Designing a minibinder for a PTS transporter EIIB subunit

How does a small helical protein grip a surface that is part grease and part charge? The target is the PTS transporter subunit EIIB from Paenibacillus, possibly just one domain of the full protein. The site sets nonpolar side chains beside arginines and polar loop backbone, so a binder has to cover the greasy parts without leaving buried polar groups short of partners. Every structure and binding outcome here comes from computation, and nothing has been measured.

The target sequence: MNYDQLAKEILSRVGGIENVTSVVHCVTRLRFQLKDEGLAKTEELKNLSGVITVMQSGGQYQVVVGNEVPDVHKAITKIRKWSSDDEETLIPMTKKHPKETSSIVLLI

The starting binder, 75 residues long: SEDIKEVFYLLLLLFFAKDEKEEEKYREKLKKYPRKDDIKYIVKMFKKDYDENDEEERKEKKKYMKKAEKVLKEQ

In silico complex, binder last:
Amino acid sequence: MNYDQLAKEILSRVGGIENVTSVVHCVTRLRFQLKDEGLAKTEELKNLSGVITVMQSGGQYQVVVGNEVPDVHKAITKIRKWSSDDEETLIPMTKKHPKETSSIVLLI
Amino acid sequence: SEDIKEVFYLLLLLFFAKDEKEEEKYREKLKKYPRKDDIKYIVKMFKKDYDENDEEERKEKKKYMKKAEKVLKEQ
């Protein structure tokens, strides 16, 4: 799979990099905060090879990619350039039961 | 590692199956997978895919967990 190509196609269909306030990922999905969700081309995204589906919930625009989501997220942040420069990832709350952002290790 | 990628993918397809026919297809493939502990591990990882503070995501998680439990029960 060409993660750089998929990242470009996703970004163009969520309204471009200037429409993206933030993007994180969990186990299977990218979670976008978009300035204007009306700019997103949801049906085109659902039809992309490498995208399983798209969901909107709780003010997030979620693109389900699957187990390769960390690689796609990394490719997206390279395009933005400023997000990859902040690689020092804050450790999620380690208290009782924090919501975790996780990367999937494909080799496990 | 290739086997775990396949389990991950089959569980994902099971979760988003559009009808019972697709669901049964993926469940049967998972039933043939010999290492039940790999399936349990991946299911545990998928539990982290959901925002517990979002009601819609809690409902989605519950639905997925029921499908996954059925697979594990049939092993």

In the starting model, F8, L12 and F16 on the binder's helix 1 lie across the target's V27 and T28 loop and the strand residues I52, T53 and V64. Binder D49, on helix 3, meets the same loop, while E57 and E60, on helix 4, pair with target R31 and R29. Each variant is compared with its parent, the best design up to that point.

1. What does I4→V do, near the start of the binder's helix 1? The predicted effect is neutral, and the parent stays. I4 rests against I108, the target's terminal residue, whereas valine, one carbon shorter, makes no lasting contact. That touch at the end of the target chain seems to be worth little.

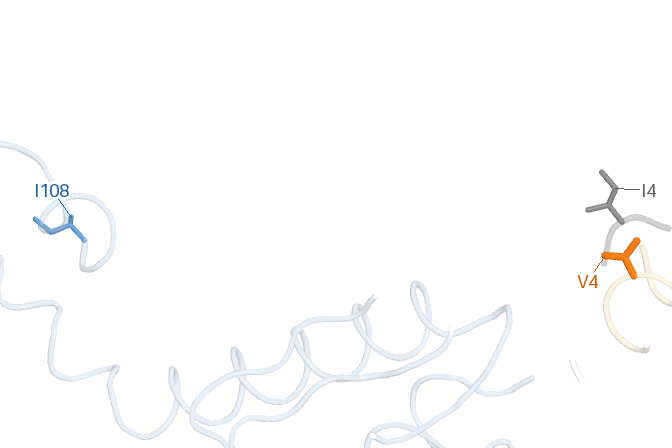
Binder I4→V beside target I108, with the old side chain in gray, the new one in orange and target residues in blue. Dashes in these pictures mark polar contacts in a single prediction; the discussion ignores those that don't recur across predictions.

2. How does the binder take E60→V in helix 4? The predicted effect is negative, so valine is dropped. The glutamate forms a salt bridge with target R29 and lies against M55; with valine, the binder finds no reliable placement. Valine could in principle suit a methionine neighbor, but it offers arginine neither a charge nor a hydrogen bond, which may be the cost.

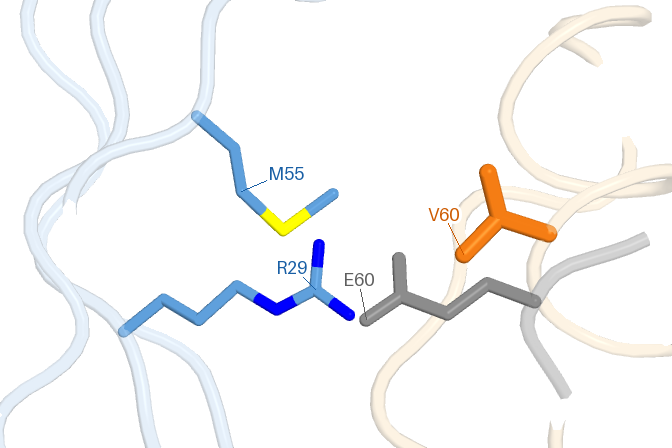
Binder E60→V with target R29 and M55.

3. Suppose a charge in helix 1 is reversed, with K5→E? This has a negative predicted effect and is set aside. K5 only grazes target N67 and L106, yet the glutamate variant has no dependable bound arrangement. Such faint contacts do not explain the result, though repulsion from the target's nearby E68 is a possibility.

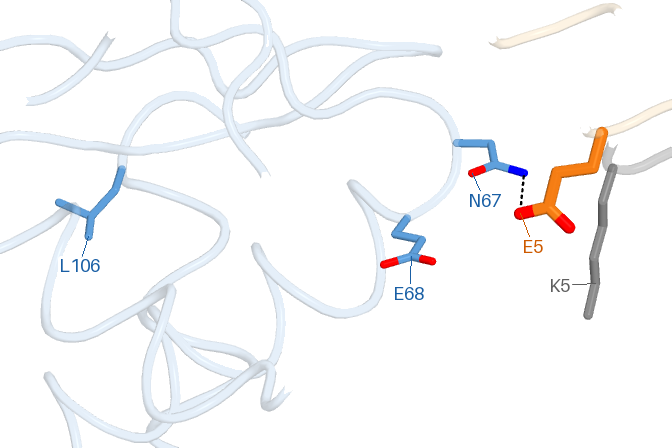
Binder K5→E with target N67, E68 and L106.

4. What follows from Y41→L in helix 3? The prediction is essentially unchanged, and the parent is retained. The tyrosine ring leans on target I108, while the smaller leucine has no persistent partner on the target. As with I4, giving up a contact to this terminal residue appears to cost next to nothing.

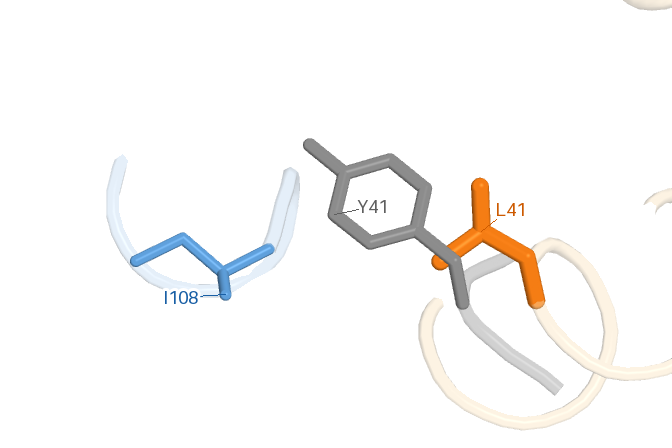
Binder Y41→L next to target I108.

5. And two substitutions in helix 1, I4→E/F8→M? Their joint predicted effect is neutral, so neither is kept. E4 lets go of target I108. The ring of F8 spans V27, T28, G66 and N67, but the flexible methionine holds only the G66 and N67 side. In this combination, at least, position 8 seems able to manage without an aromatic ring.

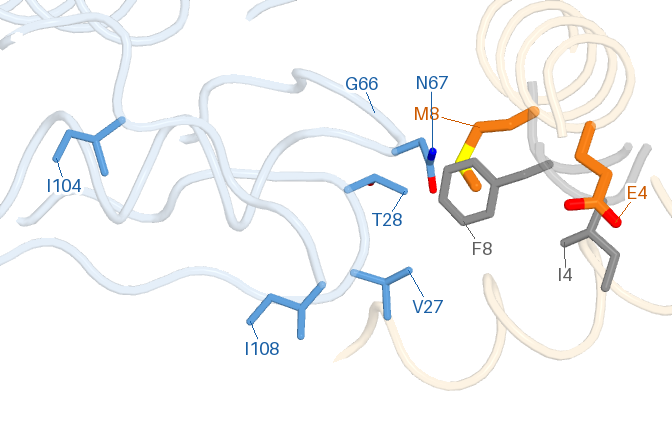
Binder I4→E/F8→M with target V27, T28, G66, N67, I104 and I108.

6. Where does F8→L/E60→Q leave the design? It stays about level in the prediction, and the parent stands. L8 retains target G66 and N67 but releases V27 and T28; the binder shifts, and its M45 now reaches V27. Q60 leaves M55 and replaces the salt bridge to R29 with a hydrogen bond. A neutral polar partner may therefore satisfy that arginine, although the second substitution and the shift blur the comparison.

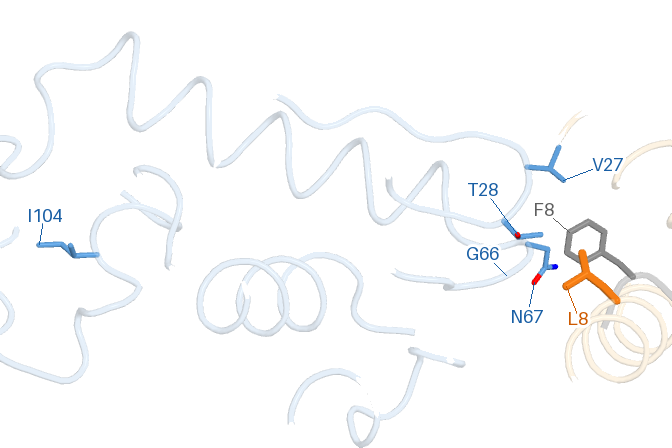
The binder's F8→L substitution with target V27, T28, G66, N67 and I104.

7. What comes of F8→Y/D49→K, in helices 1 and 3? The predicted effect is negative, and both are discarded. In the parent, D49 hydrogen-bonds to the backbone of target V27 and T28 and to the T28 side chain, forms a salt bridge with R29, and uses its own backbone to bond to R31. The variant yields no trustworthy pose. Putting lysine's positive charge beside arginine is a likely cause, but the hydroxyl added at position 8 cannot be excluded.

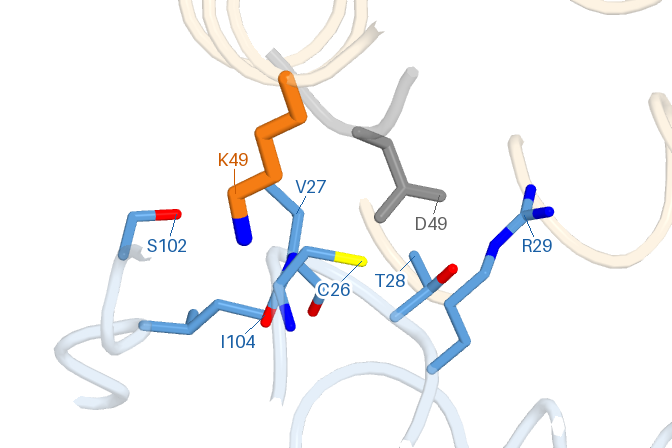
Binder D49→K, laid onto the parent's pose, with target C26, V27, T28 and R29.

8. What happens with E60→P? Here the predicted effect is negative, and the parent keeps its place. The glutamate's contacts with target R29 and M55 give way to an uncertain placement of the whole binder. Proline cannot pair with arginine, and because it lacks a backbone NH it may also distort helix 4.

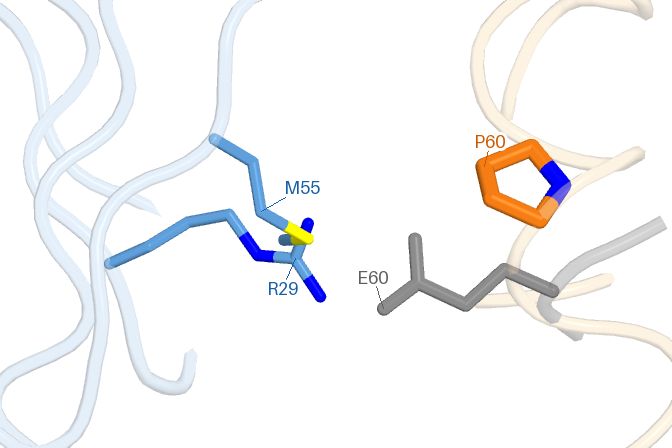
Binder E60→P, laid onto the parent's pose, with target R29 and M55.

9. How about K48→E/E60→L, in helices 3 and 4? The pair is negative in its predicted effect and goes no further. K48 merely brushes target V27, whereas E60 supplies a salt bridge to R29, and with both replaced the model cannot settle on a complex. The result resembles those for valine and proline at 60, though the charge reversal at 48 could contribute.

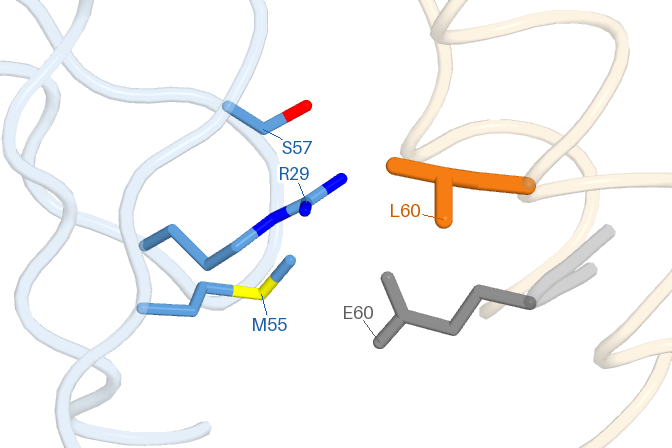
Binder E60→L with target R29, M55 and S57.

10. What does one extra methylene do, with D51→E in the loop after helix 3? The predicted effect is negative, so aspartate stays. D51 has only a fleeting contact with target R31, yet the variant has no convincing docked position. The contacts leave this unexplained; perhaps the shorter side chain helps shape the loop that follows D49.

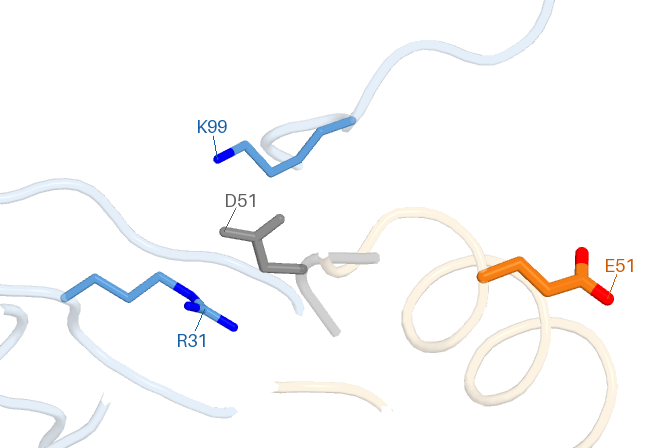
Binder D51→E, laid onto the parent's pose, with target R31 and K99.

11. What should we expect of F8→M/F46→I, in helices 1 and 3? The predicted effect is strongly positive, and this variant becomes the parent. Both phenylalanines had pressed on target V27 and T28. Now M8 touches T28 and N67, and I46 just skims T28. Meanwhile binder K5 settles against N67 with a backbone hydrogen bond, and D49 gains contact with C26. Removing bulk may let the target loop seat more closely. Methionine at 8 brought no gain when paired with E4, but isoleucine at 46 is never tested alone, so the credit belongs to the pair.

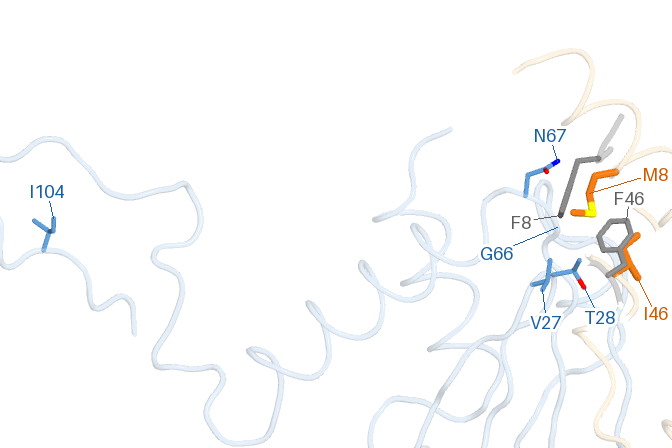
Binder F8→M/F46→I with target V27, T28, G66, N67 and I104.

12. How does the new parent respond to F16→I/Y50→E, in helix 1 and the loop after helix 3? The predicted effect is strongly negative, and neither is adopted. F16 covers target T53, M55 and V64, while Y50 sits at the fringe of R29. After the substitutions, no clear binding arrangement emerges. A branched isoleucine may fail to cover the strand surface as a flat ring does, but the added loop charge could also be responsible.

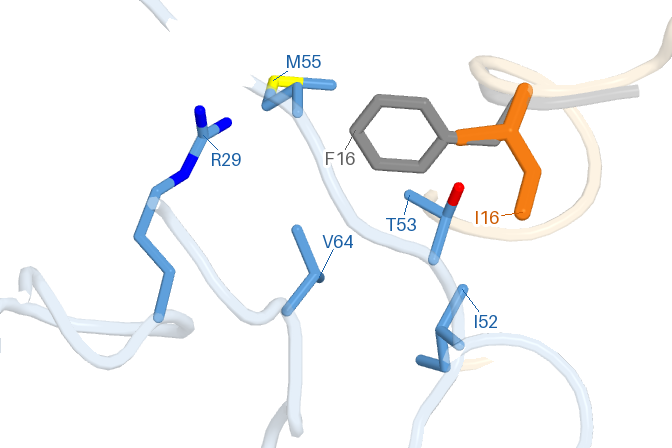
Binder F16→I, laid onto the parent's pose, with target R29, I52, T53, M55 and V64.

13. And if the substitutions are F16→M/D49→Y? The prediction shows a large negative effect, leaving the parent in place. The ring over target T53, M55 and V64 is gone, as is the carboxylate that ties together the V27 and T28 backbone and R29, and the binder can no longer be placed with confidence. Tyrosine is bulky and uncharged, a plausible mismatch for that loop, although the two changes cannot be separated.

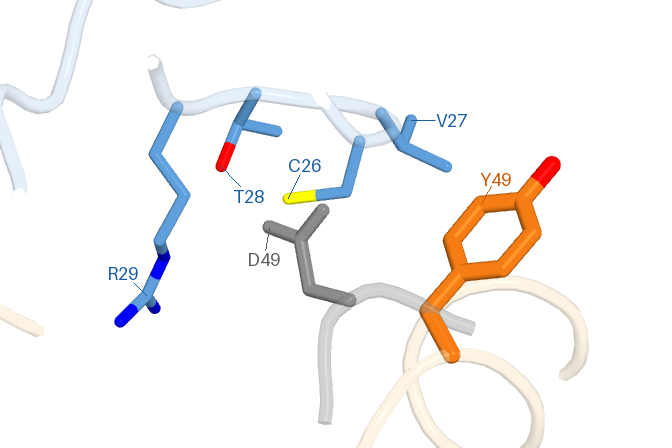
Binder D49→Y, laid onto the parent's pose, with target C26, V27, T28 and R29.

14. What is the result of Y9→N in helix 1? Its predicted effect is positive, and asparagine is carried forward. Y9 lies against target I52, which the smaller N9 scarcely reaches. Losing a contact does not by itself explain a gain. The ring may have been crowding the interface, a reminder that a side chain can touch the target without helping.

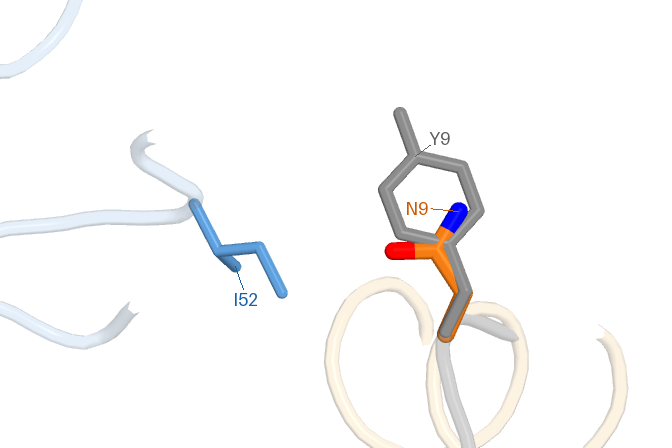
Binder Y9→N beside target I52, with the old binder laid onto the new pose.

15. What about enlarging two side chains, with F16→W/D49→E? Together they have a negative predicted effect and are not retained. W16 keeps target T53 and M55 but trades V64 for I52. E49 preserves the aspartate's hydrogen bonds and salt bridge and also leans on R29, while binder M8 loses T28. The polar network survives, so the trouble may be one of fit, with either larger residue nudging helix 1 out of position.

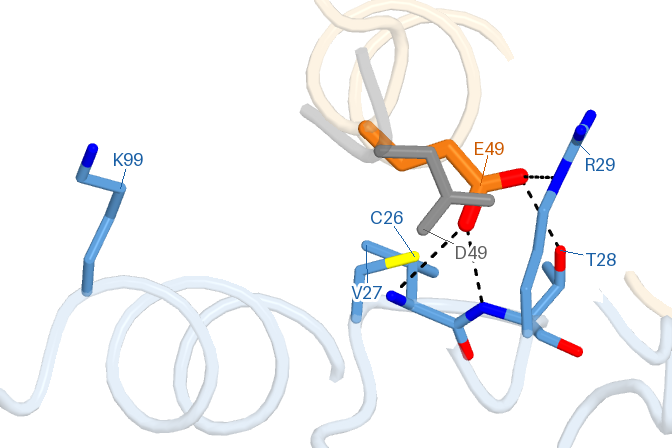
Binder D49→E with target C26, V27, T28, R29 and K99.

16. What does E60→L do by itself, in this parent? The predicted effect is sharply negative, and glutamate remains. Leucine nestles against target M55 but gives up the salt bridge to R29. That arginine picks up other binder partners: the D49 backbone, Y50 and a salt bridge from E57. These apparently do not compensate. Since valine and proline also fare poorly, while glutamine is tolerated in a paired variant, position 60 seems to need a polar group for R29.

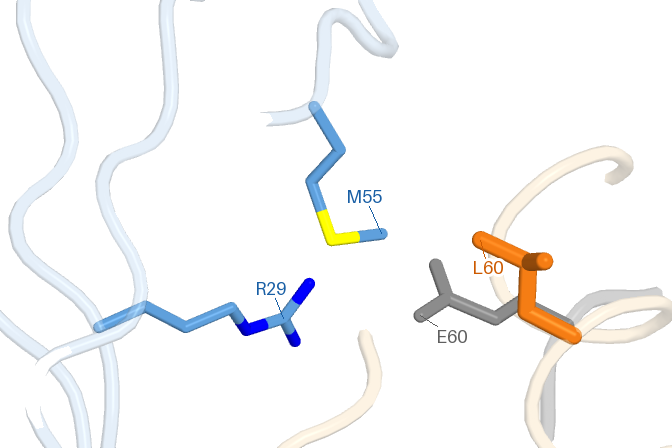
Binder E60→L with target R29 and M55.

17. How does D49→W fare? The predicted effect is large and negative, so the parent is unchanged. Aspartate fits against target C26, V27 and T28 and makes polar links to that loop, R29 and R31; with tryptophan, no credible pose remains. This single substitution shows how sensitive the position is. The indole is probably too big, and it cannot accept the hydrogen bonds that a carboxylate does.

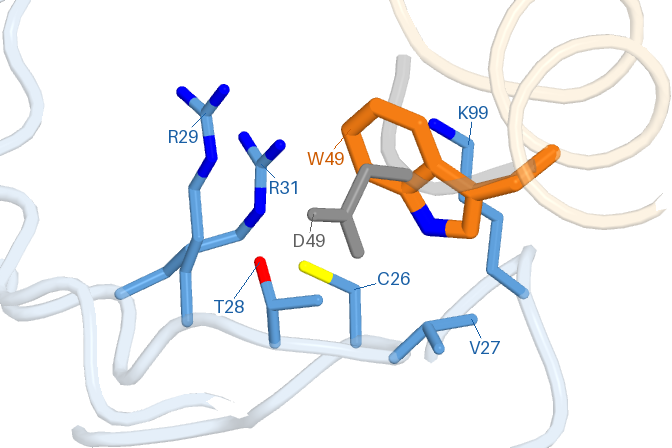
Binder D49→W, laid onto the parent's pose, with target C26, V27, T28, R29, R31 and K99.

18. What if a side chain is removed altogether, with K5→G? The predicted effect is positive, and the variant becomes the parent. In the preceding design, K5 rests on target N67, bonds to it through the backbone and forms a salt bridge with E68. Glycine keeps only a trace of contact with N67. Elsewhere, however, binder M8 gains V27, L13 reaches I52, and N9 hydrogen-bonds to the N67 backbone. Making room may let helix 1 sit better, outweighing the lost salt bridge. That would fit the poor showing of glutamate here, which keeps much of the bulk and brings a like charge toward E68.

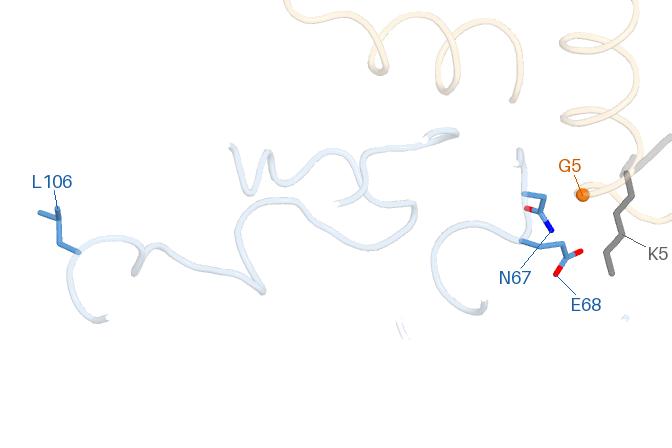
Binder K5→G with target N67, E68 and L106.

The best design overall carries K5→G/F8→M/Y9→N/F46→I. It is predicted to be far better than the start, and its interface is modelled with confidence.

Its sequence: SEDIGEVMNLLLLLFFAKDEKEEEKYREKLKKYPRKDDIKYIVKMIKKDYDENDEEERKEKKKYMKKAEKVLKEQ

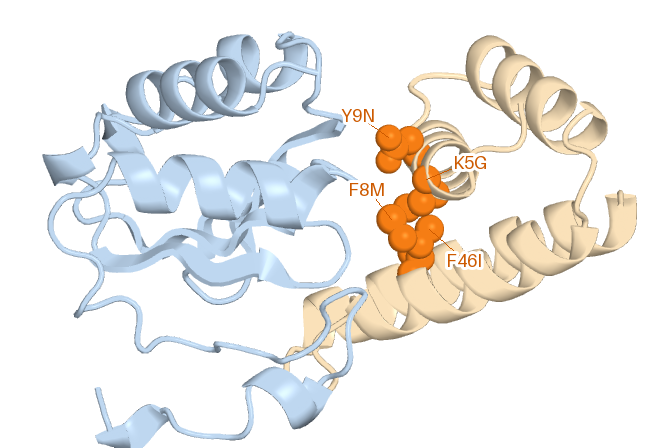
The whole final complex, with the target in pale blue, the binder in pale orange and the side chains that differ from the start as orange spheres.

So what does this target want from a binder? The predictions favor a compact carboxylate at binder position 49, meeting the target's V27 and T28 backbone and R29. They favor glutamate at 60 as a further partner for R29, with glutamine possibly tolerated. Binder E57 pairs with target R31 and Q62, and D54 bonds to S57, though neither position is varied.

On the nonpolar side, binder M8, L12, L13, F16 and M45 together cover the target's V27 and T28 loop and the strand patch of I52, T53, M55 and V64. Phenylalanine remains the preferred choice at 16, with the caveat that every alternative comes with another substitution. Around this core, the predictions favor less bulk: glycine at 5, asparagine at 9, and methionine at 8 together with isoleucine at 46. Contacts with target I108 look dispensable. The changes they disfavor are nonpolar residues at 60, bulky or positive residues at 49, and glutamate at 5 or 51.